# Mutating a minibinder against an acyl carrier protein

The binder covers a mostly helical surface of an acyl carrier protein from Streptomycetaceae. Exposed phenylalanines and a methionine form a nonpolar patch, bordered by charged side chains and by a loop that runs into the start of a helix.

Target sequence: MQPEFDEVEIRRLVTKQVESLTGTSAGEDDDLFDLGLTSANAALLSTWIEATFGVPVTMRTVFERPEIGLLVAAIAQPPGGGDRT

Starting binder, 76 residues: PPATPEEIFQSMAPLLILHEFGVPAEEVLERAEPEAEEPGGEAYRALVDEFRRLTEAGATPFEVQQALRALWKRLR

The predicted pose of the binder on its target:
Amino acid sequence: MQPEFDEVEIRRLVTKQVESLTGTSAGEDDDLFDLGLTSANAALLSTWIEATFGVPVTMRTVFERPEIGLLVAAIAQPPGGGDRT
Amino acid sequence: PPATPEEIFQSMAPLLILHEFGVPAEEVLERAEPEAEEPGGEAYRALVDEFRRLTEAGATPFEVQQALRALWKRLR
């Protein structure tokens, strides 16, 4: 069962988790490894994302898309063409 | 047949994690070298060779992670 989250809430939760793991403020476009995200914490982040949002994000995905904005986009399904328009 | 991008990543990740946890580079290399000698492991061998070069030069786990991530993106 996939939890119901909008993109704003996904961004807020992901940002909070990233800041907890790195110990520093993280902008949407900052490369998380440049900010000090360890390889071990990238694995933990991917596991936390799957557990929280029900989306299968792997450690490899974090290495390929190391920015909050990209991770949020990968988690958020498009609202679907059937949402308002 | 060359290793797949997923196999290369799965082999690279333990190198980085063990090193970040403070395992001496020589010990990390001893664990990695048998796999790097397997047929089709040329990309992984390149990552292991770069790990050795950087750690022999005194690179930190952060510096090694950054360099290996860049090399992995070229190889996959």

Nothing here comes from binding experiments; every structure and effect is a prediction.

The binder meets this surface with helices 1 and 4. Mutations always refer to the binder, and each design is compared with its parent, the best design up to that point.

## Along helix 1

I17T makes predicted binding much weaker, and the complex cannot be modelled with confidence. In the parent, I17 rests against the target's S39 and A40. Threonine is also branched but is smaller and polar, so it probably covers this spot less well.

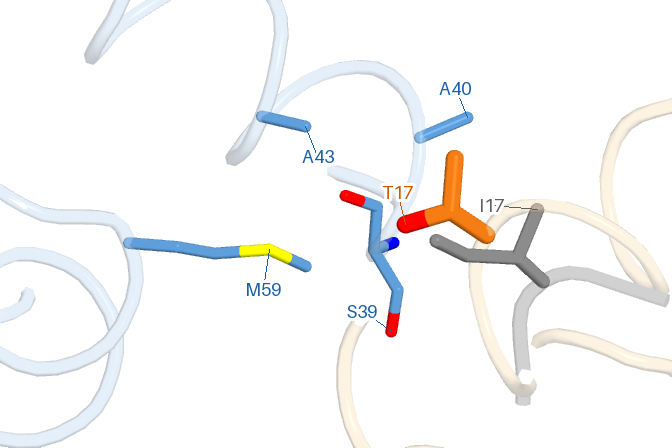
I17T near the target's S39, A40 and M59, with the old side chain in gray, the new one in orange and target residues in blue. Only one of the repeated predictions is pictured each time, with dashes for its possible hydrogen bonds; the discussion ignores those that don't recur across predictions.

With S11T, computed binding goes up, and this design becomes the parent. Neither side chain makes steady contact with the target. Elsewhere, the binder's R69 gains a salt bridge to target D34, while its Q66 and R76 stop packing against target F33 and E64, respectively. Any benefit seems indirect.

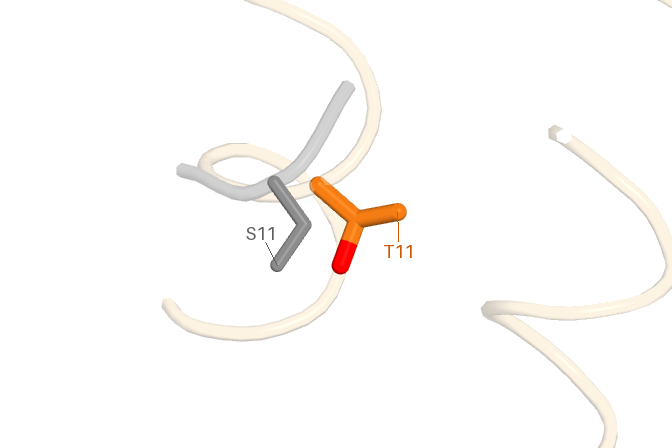
S11T, with no target residue close enough to be drawn.

F9K+E20A is predicted to be very damaging and yields no reliable model. The parent's F9 lies against target M59, R60 and F63, where lysine would bring a positive charge beside an arginine. Its E20 hydrogen-bonds to target S39 and to the backbone of S39 and A40, which an alanine side chain cannot do. Either change could be responsible.

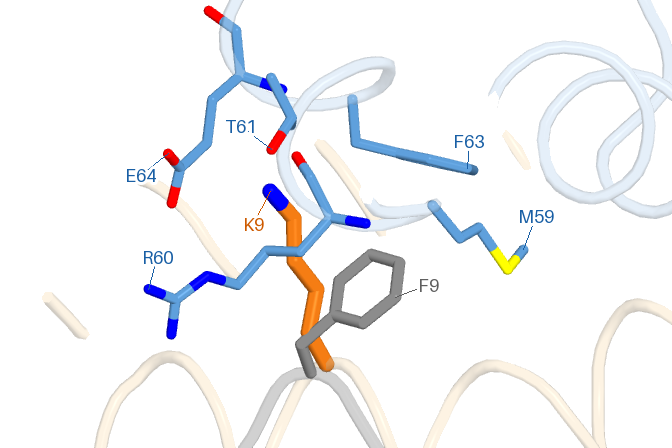
F9K laid onto the parent's pose, near target M59, R60 and F63.

I17A is predicted to bind far worse, leaving the binder's placement uncertain. In this parent, I17 touches target S39 and M59. Alanine adds no polar group, so lost nonpolar bulk is the likely problem.

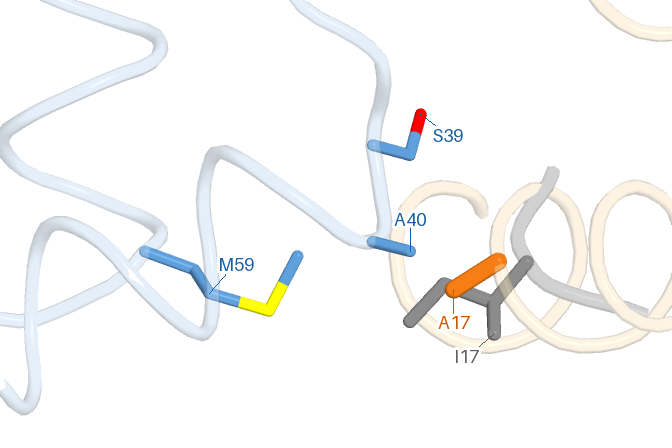
I17A beside target S39, A40 and M59.

## Polar contacts and the nonpolar patch

Computed binding drops sharply with E6D+Q65N, and no dependable pose emerges. The parent's E6 forms a salt bridge with target R60. Its Q65 lies on target F33 and hydrogen-bonds to S39 and the backbone of L37. Both mutations keep the functional group but shorten its reach by one carbon, and this design cannot separate their effects.

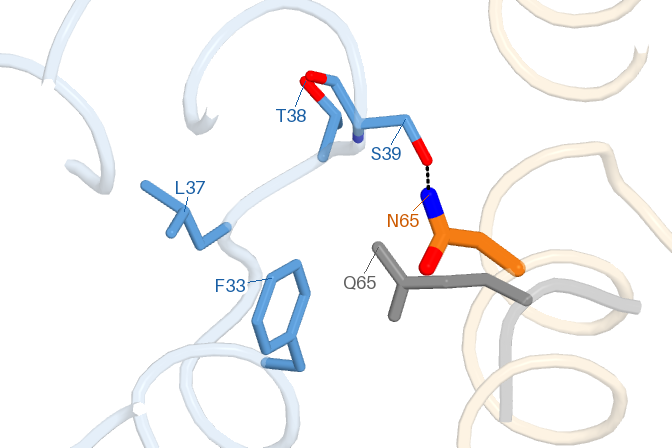
Q65N among target F33, L37, T38 and S39.

E20A alone is predicted to weaken binding greatly, again without a trustworthy model. The parent's glutamate sits against target T38 and S39 at the start of a helix, where exposed backbone NH groups suit a carboxylate. Losing its hydrogen bonds there probably removes an anchor, and could by itself account for the result of F9K+E20A.

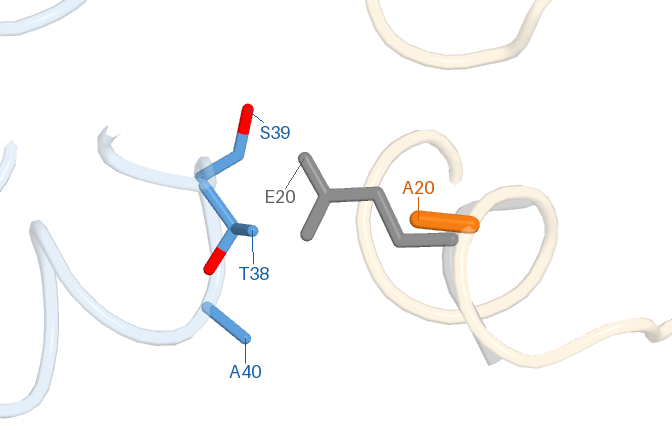
E20A laid onto the parent's pose, beside target T38, S39 and A40.

For F9V+R69N, predicted binding is far weaker and the arrangement of the complex is unresolved. Valine offers much less surface than F9 to target M59 and F63. The parent's R69 lies across target F33 and F63 and pairs with D31 and D34, whereas asparagine is short and neutral. Both losses are plausible causes.

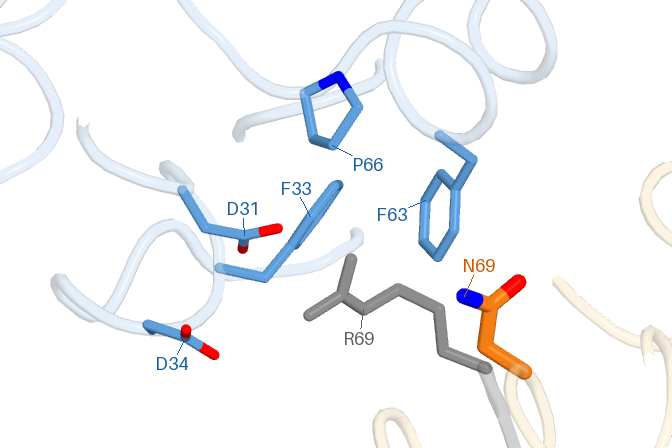
R69N laid onto the parent's pose, near target D31, F33, D34 and F63.

E6D+Y44L is predicted to be advantageous, and both mutations carry forward. The binder's D6 keeps the salt bridge to target R60, while position 44, in helix 3, has no steady target contact before or after. The contacts do not explain the gain. Aspartate can evidently reach R60 in this model, which makes Q65N the likelier cause of the drop with E6D+Q65N.

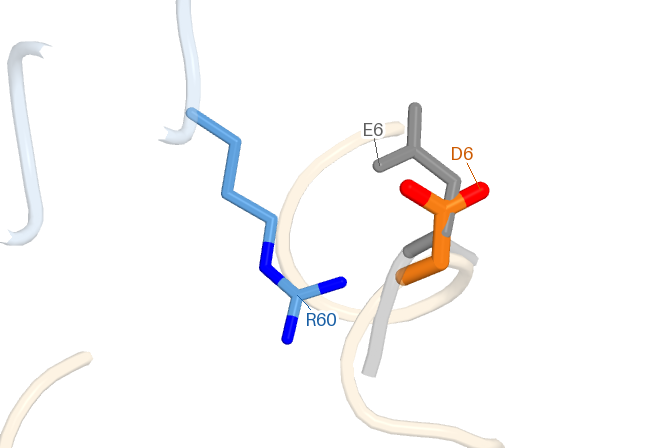
E6D beside target R60.

F9Y+L16Y is predicted to bind much worse, with no convincing docked structure. The parent's F9 and L16 both touch target F63, and L16 also meets S39. Tyrosine adds a hydroxyl at the first position, and both bulk and a hydroxyl at the second. A snug nonpolar contact may have no room for one or both.

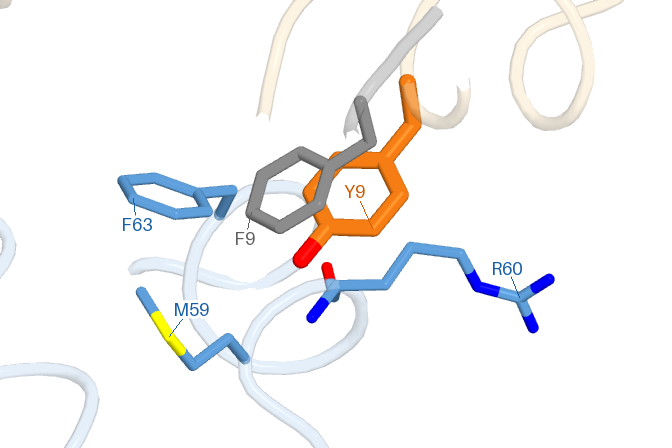
F9Y near target M59, R60 and F63.

F9E+I17S also sends computed binding far down and leaves the pose in doubt. The parent's F9 and I17 both contact target M59, with I17 also touching S39 and A40 in this model. Although glutamate might pair with target R60, these charged and polar replacements probably cover the methionine poorly.

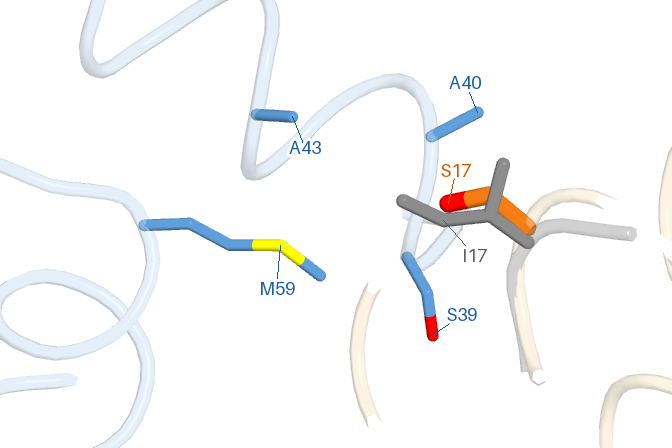
I17S laid onto the parent's pose, near target S39, A40 and M59.

## The edges of the interface

F21R is predicted to be tolerated, with about the same result as the parent, which is kept. F21 touches target A40, while arginine finds no steady partner. That contact appears dispensable, so an aromatic residue at an interface is not necessarily an anchor.

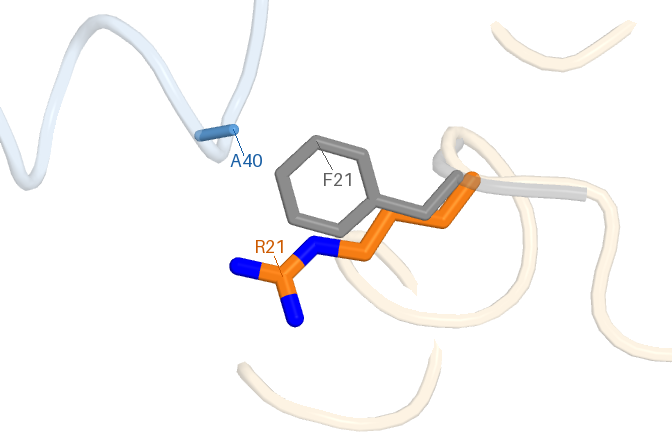
F21R beside target A40.

E38R+R76Q is predicted to strengthen binding and becomes the new parent. The binder's position 38, in a loop, makes no steady target contact in either form. At the binder's C terminus, R76 only grazes target E64, and Q76 brushes both R60 and E64. Removing a positive charge near R60 could help, but such faint contacts explain little, and neither mutation is tested alone.

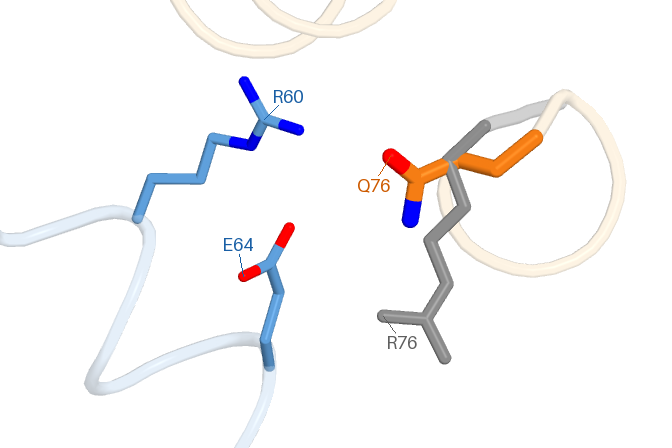
R76Q near target R60 and E64.

## Where helices 1 and 4 meet the target

With I17L+R69L, predicted binding is much weaker. The binder's L17 keeps the contacts with target S39 and M59 and adds A40. L69 still lies on target F33 and F63 but loses the salt bridges to D31 and D34. The binder's E20 also shifts, trading a hydrogen bond to target S39 for one to T38, and its A13 leaves target M59. Nonpolar packing seems unable to make up for the lost charge pairing or the altered fit, though the mutations' separate roles are unknown.

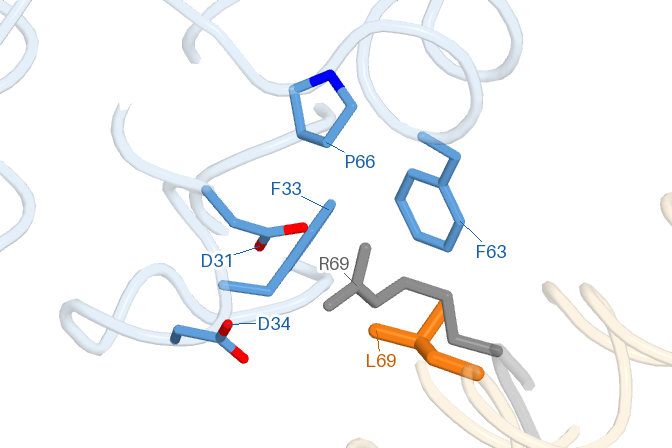
R69L near target D31, F33, D34 and F63.

Q66S leaves computed binding essentially unchanged and is not carried forward. Q66 hydrogen-bonds to target D34, while the shorter serine has no steady contact. This bond seems to matter little, perhaps because the binder's R69 already engages D34.

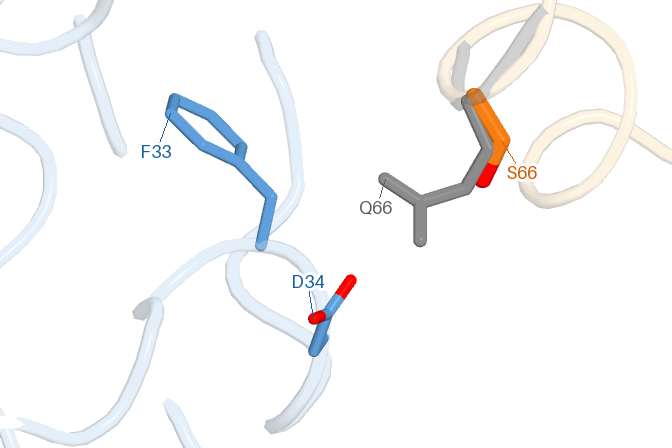
Q66S near target F33 and D34.

I17A, now made on the current parent, is predicted to weaken binding. The drop is less severe than before, and this time the contacts can be read: where I17 packs against target S39 and M59, alanine only skims S39. This supports a need for nonpolar bulk, and suggests that a mutation's cost depends on the rest of the binder.

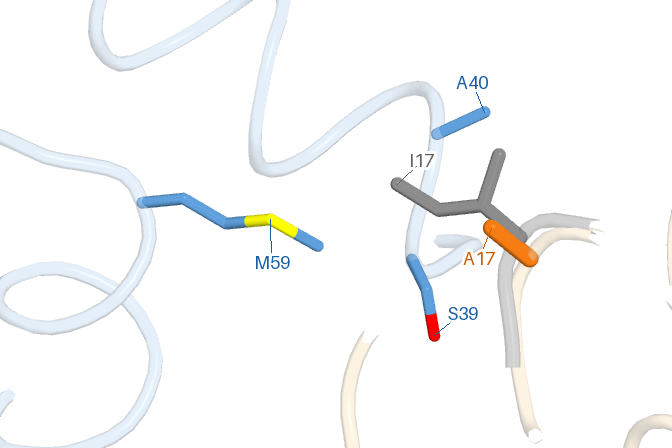
I17A in the later parent, beside target S39, A40 and M59.

Q65H+R69H is predicted to be highly damaging. Both histidines lie against target F33 and F63. H65 keeps a hydrogen bond to target S39 but loses the one to the L37 backbone. H69 gains a hydrogen bond to the target's F63 backbone but loses the salt bridges to D31 and D34. Shorter, mostly neutral rings seem to preserve the packing while missing important polar partners.

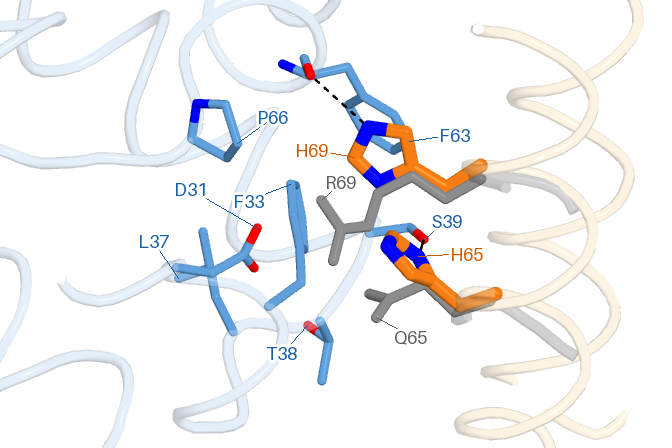
Q65H and R69H near target D31, F33, L37, S39 and F63.

Computed binding falls steeply for Q65Y+W72F, and the model gives no secure placement. Tyrosine is probably too bulky to reproduce the hydrogen bonds of Q65 to target L37 and S39. Phenylalanine offers less surface than W72, which rests on target F63 and E64 in the parent. Either may contribute.

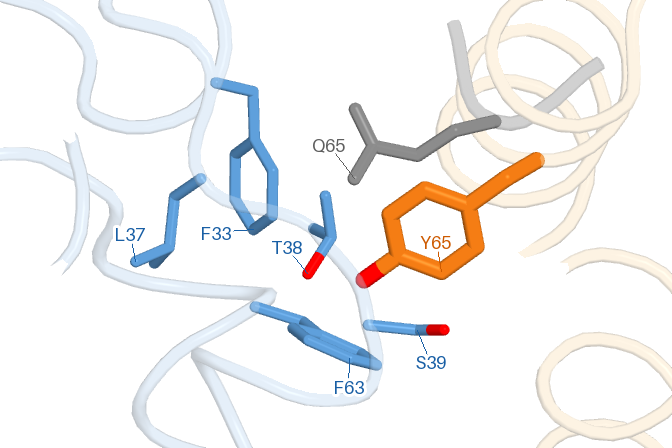
Q65Y among target F33, L37, S39 and F63.

E20K+Q65N is predicted to bind far worse, with no reliable complex to inspect. In the parent, both positions hydrogen-bond to target S39 and the nearby backbone. Lysine cannot accept hydrogen bonds as glutamate does, and asparagine may fall short, so the design probably disturbs this site from both helices.

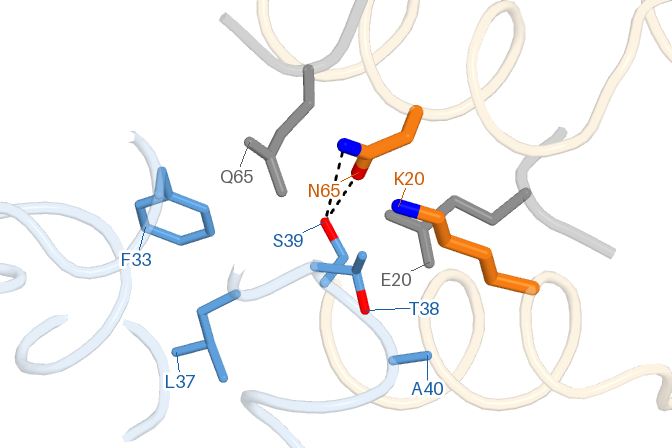
E20K and Q65N around target L37, T38, S39 and A40.

## The whole interface

The best design carries E6D, S11T, E38R, Y44L and R76Q. Its predicted binding is much stronger than that of the starting binder, and its interface is modelled with confidence.

Final sequence: PPATPDEIFQTMAPLLILHEFGVPAEEVLERAEPEAERPGGEALRALVDEFRRLTEAGATPFEVQQALRALWKRLQ

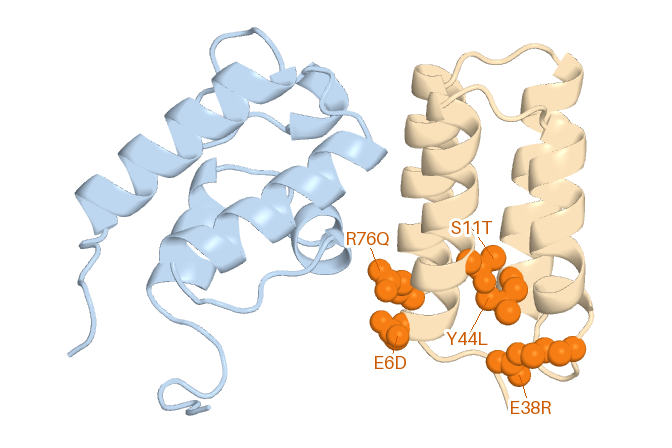
The final complex, with the target in pale blue, the binder in pale orange and side chains that differ from the start as orange spheres.

The predicted gains come from the rim or from positions away from the target, leaving the central side chains intact. For the target's M59 and F63, the predictions favor nonpolar cover from the binder's F9, M12, A13, L16, I17 and W72. The evidence is most direct for I17, where smaller side chains fare worse; M12 and A13 are never varied.

Around target S39, the models favor glutamate at binder position 20 and glutamine at 65, both able to reach the backbone. They favor arginine at 69, which covers target F33 and F63 while pairing with D31 and D34. An acidic side chain at binder position 6 suits target R60, and positions 21 and 66 appear permissive.

The predictions argue against shrinking I17 or removing the carboxylate of E20. They also discourage replacing F9, L16, Q65, R69 or W72, although those positions are only changed alongside another mutation.